# A nanobody against a histidine-bearing loop of a YtkA-like protein

A histidine, set in a loop between a threonine and a glycine, was the most distinctive residue of the site studied on the YtkA-like domain-containing protein of Brevibacillus. Its ring offered both hydrogen-bonding groups and a flat face, while nearby methionines and a proline supplied nonpolar surface. All structures and binding outcomes described here were computed rather than measured.

Target sequence: MPKQQMKWLGWLGAIFLLLAVTGCGGSDKKAGNIELQATQDGYQAKLEIKPGIAGVNTYTVTITNDQAQAESGQGAVLHFEMPSMDTHGKSEKELKKKKEASWQESGPHIMMPGEWQSTLEWKDDQGKDHTFLYNYEIKE

Starting nanobody sequence: QLQLVESGGGLVQAGGSMRLSCAASRNIENLEVGWHRQAPGKQRELVAKIMLEYPEYADSVKGRFTISRDNTKNTVYLQMNSLKVEDTAVYYCAAFDFDAAKDYWGQGTQVTVSS

In silico complex, binder last:
């Protein structure tokens, strides 16, 4: 393969894709707990999955704006799917507003180990919709 | 193997109620179980599903239908209230085993809602 193709892809395409798929938020030292970050429209949305297993988890979302201030918003729905499955493994959960600027709910939305994708649909304080994408792995 | 057998279908007047049952041949506690329906000339659609204690419903039935199950009897229920002619369909019990990545389907039961 030409070496210049690798440089071109790194400069133009990889930056946007890597930003959309980075799950390397702060260090989570609890076994299985997962912390993910996604950025869209000037917002950063942190998704925590506890205990981070195949089974029932609690999902907590916090959003900060471009001034690093927490913003609660008007609604949050979290979608789950396994990219390797066509019709199963898809589910969604409407999250409930908790303390200021956090959204939380629990459910059996991650029922297998493997590669998972979640999509957060969040409505900001002005009623505008935003979508955040997370890719992650659930270990045995 | 898992076998699913539906019962409780039949004829009911609009505005009425009906309860469907689905008997499973073994324990279904850790399966995702639910109901789909197929009206004449239409594609089969999800009606309701439940995993553990967490139900999900199609928008067209929210507030009218309730899915439940009794794990001690290996049975899934669909309580259908405020029935409409548009609810007329064959209703299928379905289960998905995440560990085996396998679907199981019943033979279906006819629900007919008359005006």

Numbering ran sequentially along each chain, not by an antibody scheme. Initially, the binder's CDR3 met this histidine, His88, through Phe96 and Asp103, while CDR2 reached target residues including Lys90, Ser91, Pro108 and Met111. Each round was made from, and compared with, the best design so far, termed the parent.

## The methionine and proline surface

The first round introduced F98Y in CDR3, which was predicted to strengthen binding. Both rings rested against target Met111 and Met112, so the contacts did not explain the benefit of the hydroxyl. Tyr98 was carried forward.

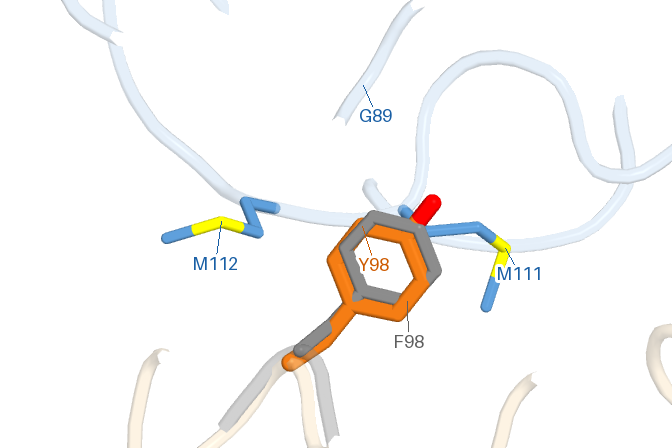
F98Y beside target Gly89, Met111 and Met112, with the old side chain gray, the new one orange and target residues blue. These views use one predicted model apiece and draw its polar contacts as dashes; the text counts only contacts that most of the models share.

When L52F and Y54V in CDR2 were evaluated with Y98I, the result was modelled as a far looser binder. In the parent, Leu52 grazed target Val56 and Pro108, Tyr54 covered those residues plus Ser106 and Gly107, and Tyr98 met the methionine pair. The variant could not be placed reliably and was discarded, with no single replacement identifiable as the cause.

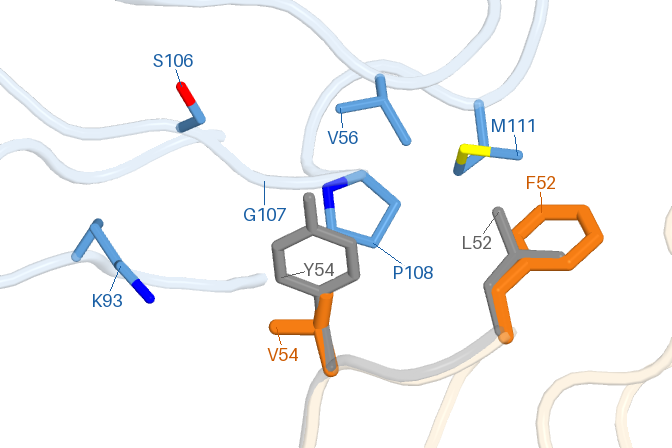
Y54V and L52F, laid onto the parent's pose near target Val56, Ser106, Gly107 and Pro108.

Incorporating Y54L alone sharply reduced predicted affinity. No dependable binding mode remained, suggesting that this parent relied on the broad tyrosine ring lying across target Val56 and Ser106 to Pro108. The parent was kept.

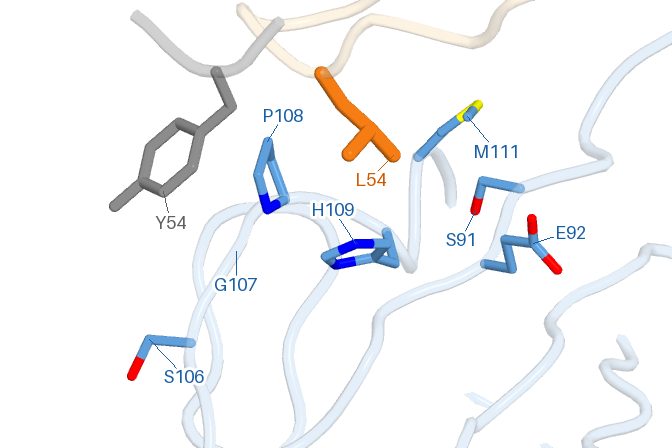
Y54L near target Ser106, Gly107, Pro108 and His109.

The next round combined Y54L, E56Y and Y98F, and was predicted to strengthen binding. The nanobody shifted, bringing Leu54 against target Pro108 and His109. Tyr56 reached target Lys90 as well as Ser91, which glutamate had already touched, and Phe98 met target Met85, His88 and Met112. In CDR1, Glu32 gained hydrogen bonds to target His88 and the Gly89 backbone, although binder Met51 and Asp103 lost some packing. All three replacements were retained; the effect of Leu54 evidently depended on its companions.

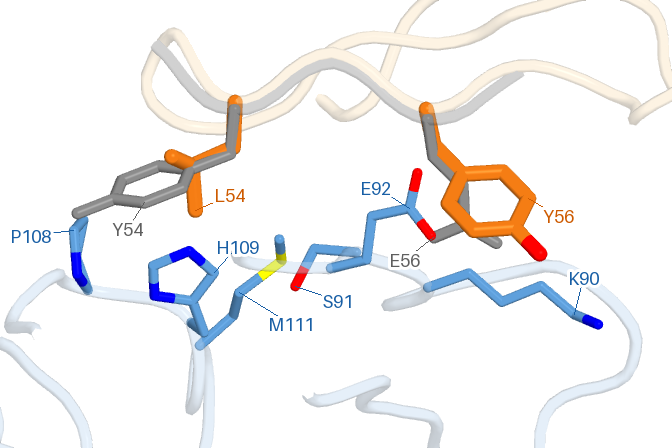
Y54L and E56Y near target Lys90, Ser91, Pro108 and His109, with the old binder laid onto the new pose.

Evaluating L31Y, L54Y and D103A together gave a far looser predicted binder. Leu31 in CDR1 had made no steady contact, but the other replacements removed the leucine beside target Pro108 and His109 and the carboxylate bonded to His88. Their effects could not be separated, no credible complex emerged, and the parent stood.

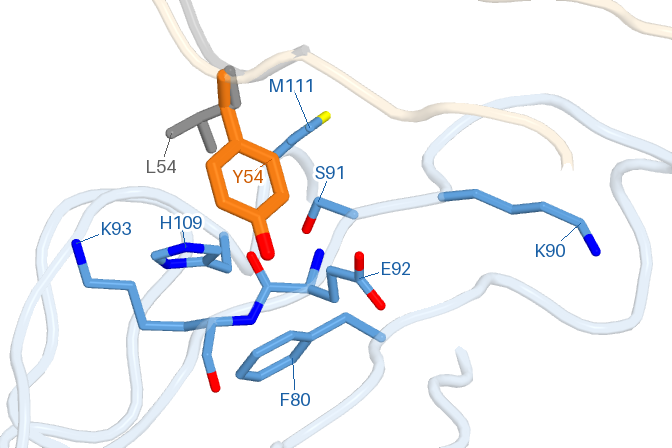
L54Y, superimposed on the parent's pose near target Ser91, His109 and Met111.

## The histidine loop and adjoining strand

Introducing Y56D in CDR2 reduced computed affinity. Tyrosine had lain against target Lys90 and Ser91, whereas aspartate only brushed Lys90. A broad surface against the lysine apparently mattered more than an opposite charge, and Tyr56 stayed.

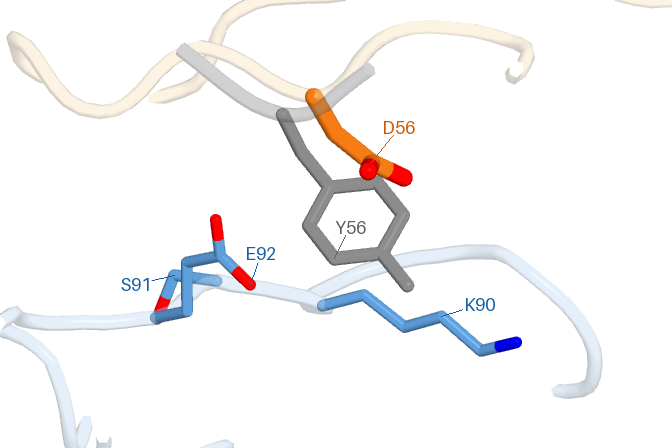
Y56D beside target Lys90, Ser91 and Glu92.

The pair L54N and F96N was expected to weaken binding greatly. Small polar amides replaced the leucine on target Pro108 and His109 and the CDR3 ring on target Met85 and His88. The variant found no convincing orientation, plausibly through lost nonpolar contact at either site, and was dropped.

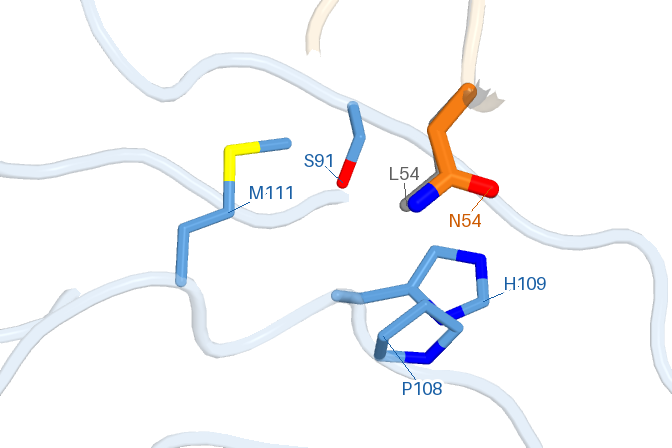
L54N, laid onto the parent's pose near target Ser91, Pro108 and His109.

With E32A and D99I under evaluation, the modelled binder was far looser than the parent and was set aside. Its position on the target became uncertain. Asp99 in CDR3 had no persistent contact, so losing the hydrogen bonds from Glu32 to target His88 and Gly89 seemed the likelier cause, though this round did not isolate it.

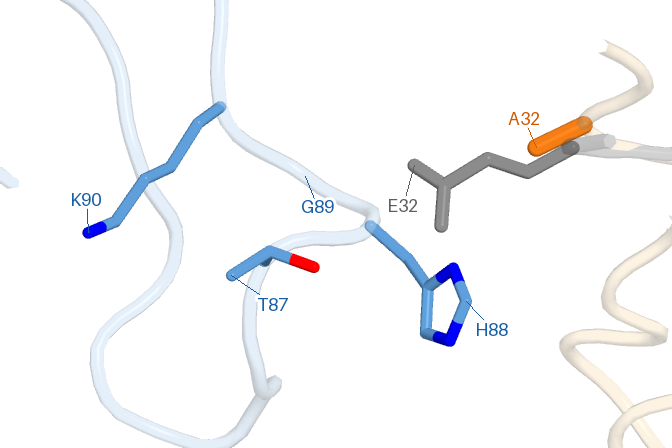
E32A beside target Thr87, His88 and Gly89.

Incorporating K49N in CDR2 boosted predicted affinity. Lys49, originally bonded to the target's Lys90 backbone, by now only skimmed the loop from Thr87 to Lys90. Asparagine formed a hydrogen bond to the Thr87 backbone, suggesting that a short neutral amide fitted here better than a long, flexible cation. Asn49 entered the parent.

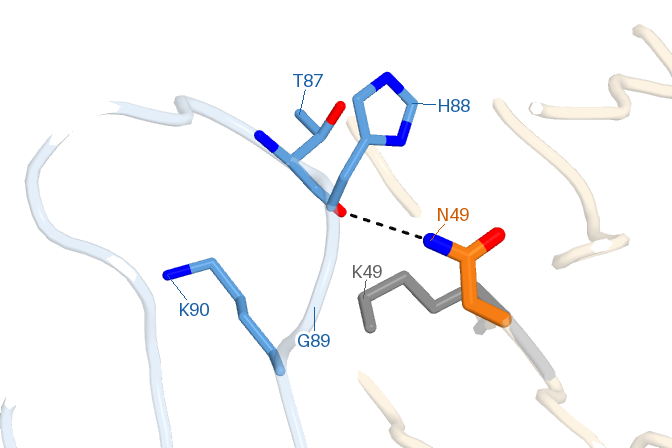
K49N beside target Thr87, His88, Gly89 and Lys90.

## Aromatic contacts and the surroundings of His88

Together, M51Y and Y56F in CDR2 were predicted to strengthen binding. Tyr51 kept the contact with target Met111, and Phe56 touched target Lys90 and Ser91, where this parent's tyrosine reached only Lys90. Binder Phe98 meanwhile drew away from target Met85 and His88. Aromatic rings often pair well with methionine, but neither replacement could be credited alone. Both were kept.

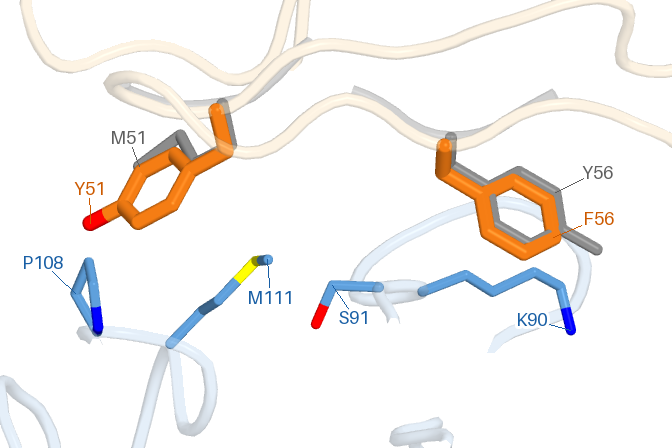
M51Y and Y56F with target Lys90, Ser91, Pro108 and Met111.

Evaluation of Y51W gave a binder modelled as about as tight as the parent. Tryptophan stayed on target Met111 and added a hydrogen bond to the Pro108 backbone, while binder Phe98 regained target Met85. These additions brought no clear advantage, and Tyr51 remained.

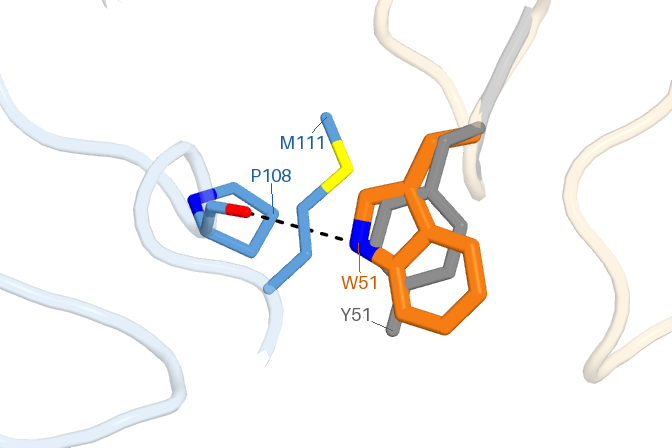
Y51W beside target Pro108 and Met111.

Combining E32Y, L54P and F98Y greatly reduced expected affinity. The set removed the carboxylate bonded to target His88, put a backbone-constraining proline where leucine had met target Ser91, Pro108 and His109, and added a hydroxyl to the ring on target Gly89, Met111 and Met112. No reliable complex was available to distinguish these effects, and none of the three was retained.

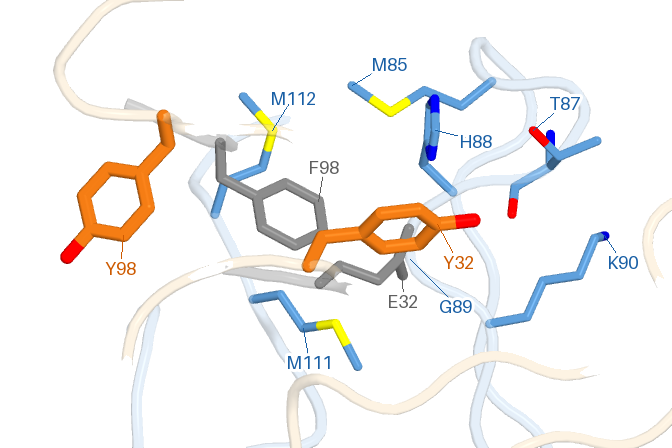
E32Y and F98Y, superimposed on the parent's pose near target His88, Gly89, Met111 and Met112.

The CDR3 replacement D103R was predicted to weaken binding. Arginine preserved a hydrogen bond to target His88, and both it and binder Phe98 gained packing against that residue. The contacts thus did not explain the loss, although reversed charge or the cost of ordering a long side chain might have contributed. Asp103 was kept.

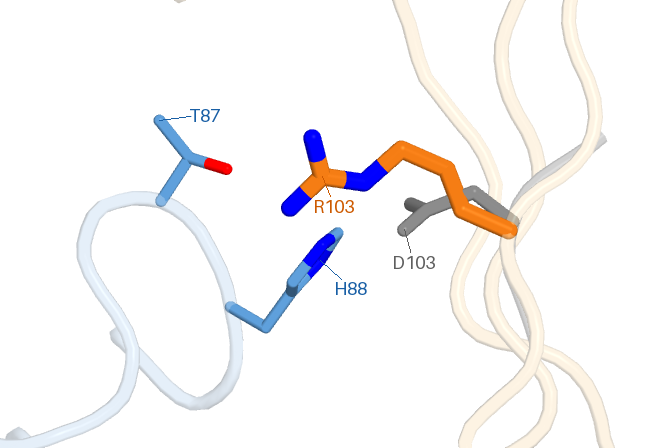
D103R beside target Thr87 and His88.

Tested alone, E32L yielded a far looser computed binder and was rejected. Leucine offered similar bulk but could not reproduce the hydrogen bonds to target His88 and the Gly89 backbone. No well-defined complex remained, supporting the inference that glutamate's polar end anchored this loop.

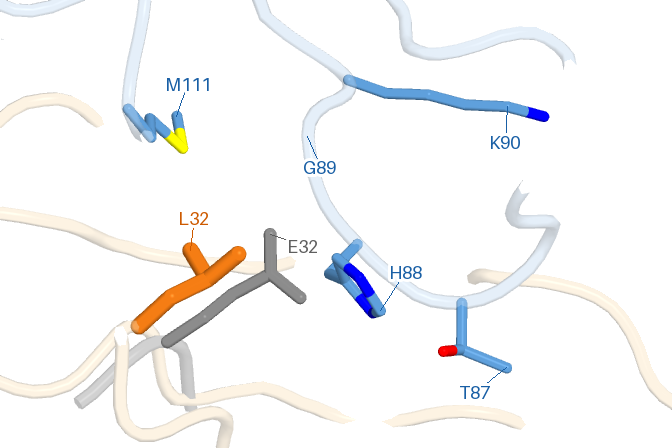
E32L near target His88, Gly89 and Met111.

## CDR2 between Ser91 and Pro108

Incorporating F56D lowered predicted affinity. Aspartate still touched target Lys90 but lost Ser91, and the salt bridge between binder Lys62 and target Glu92 disappeared. As with Y56D, a short acid seemed a poor substitute for a ring, so Phe56 stayed.

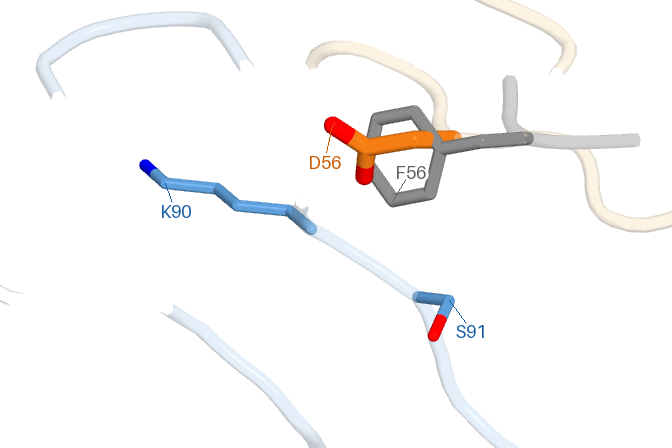
F56D beside target Lys90 and Ser91.

The replacement L54R was expected to weaken binding greatly. Arginine formed hydrogen bonds to target Ser91 and the Lys90 backbone but gave up leucine's contact with Pro108. Although binder Tyr51 and Phe56 gained contacts, Leu46 and Asn49 both lost hold of target Thr87. Accommodating the long, charged chain may have disturbed the wider interface, and the parent was retained.

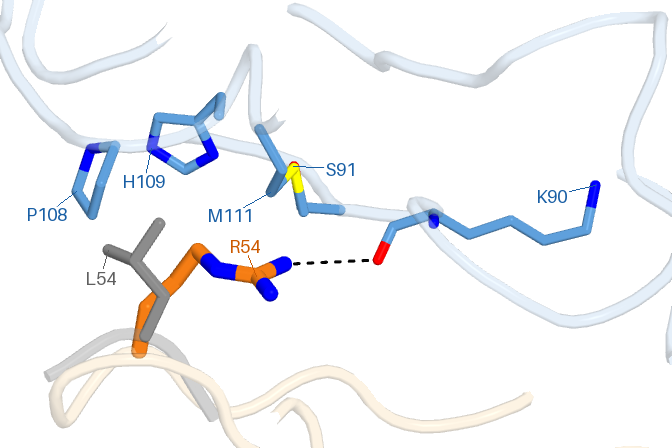
L54R among target Lys90, Ser91, Pro108 and His109.

When L54W was evaluated, the binder was modelled as far looser than the parent. Tryptophan kept target Pro108 but lost Ser91 and His109, and added packing between binder Asp103 and target His88 did not compensate. The rigid indole was probably too large for the space leucine occupied, and Leu54 remained.

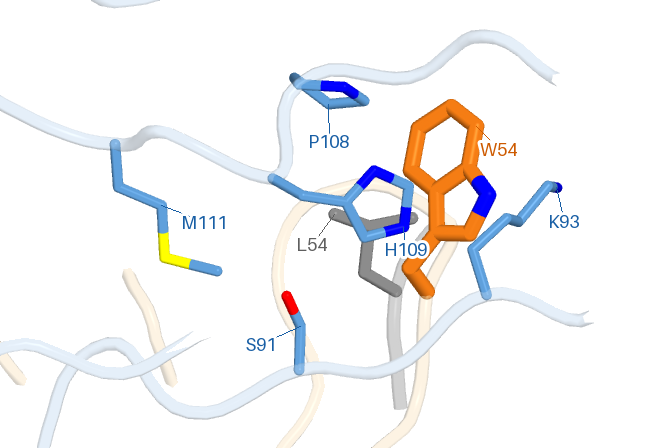
L54W near target Ser91, Pro108 and His109.

## The interface as a whole

The best design arose in the tenth round and was predicted to bind far better than the starting nanobody, from which it differed by K49N, M51Y, Y54L and E56F. Its interface was modelled with confidence.

Final sequence: QLQLVESGGGLVQAGGSMRLSCAASRNIENLEVGWHRQAPGKQRELVANIYLELPFYADSVKGRFTISRDNTKNTVYLQMNSLKVEDTAVYYCAAFDFDAAKDYWGQGTQVTVSS

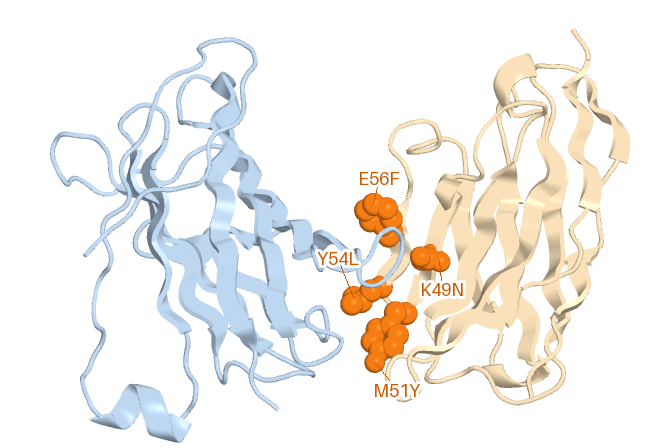
The final complex, with the target pale blue, the binder pale orange and side chains differing from the start shown as orange spheres.

Around the target's histidine loop, the predictions favored compact hydrogen-bonding partners: binder Glu32 for His88 and the Gly89 backbone, Asp103 for His88, and Asn49 for the Thr87 backbone. Aromatic rings at binder positions 51, 96 and 98 covered the target's methionines, and another at 56 suited Lys90 and Ser91. In the final pose, position 54 was best served by a medium-sized aliphatic side chain, leucine, among target Ser91, Pro108 and His109. Binder Leu52 also touched Pro108, while framework His36 and Leu46 lay against target Thr87 and framework Lys62 paired with target Glu92.

The predictions argued against a nonpolar residue at binder position 32, aspartate at 56, arginine at 103, and arginine or tryptophan at 54. They favored preserving the polar hold on the loop and the nonpolar fit around it over simply adding contacts.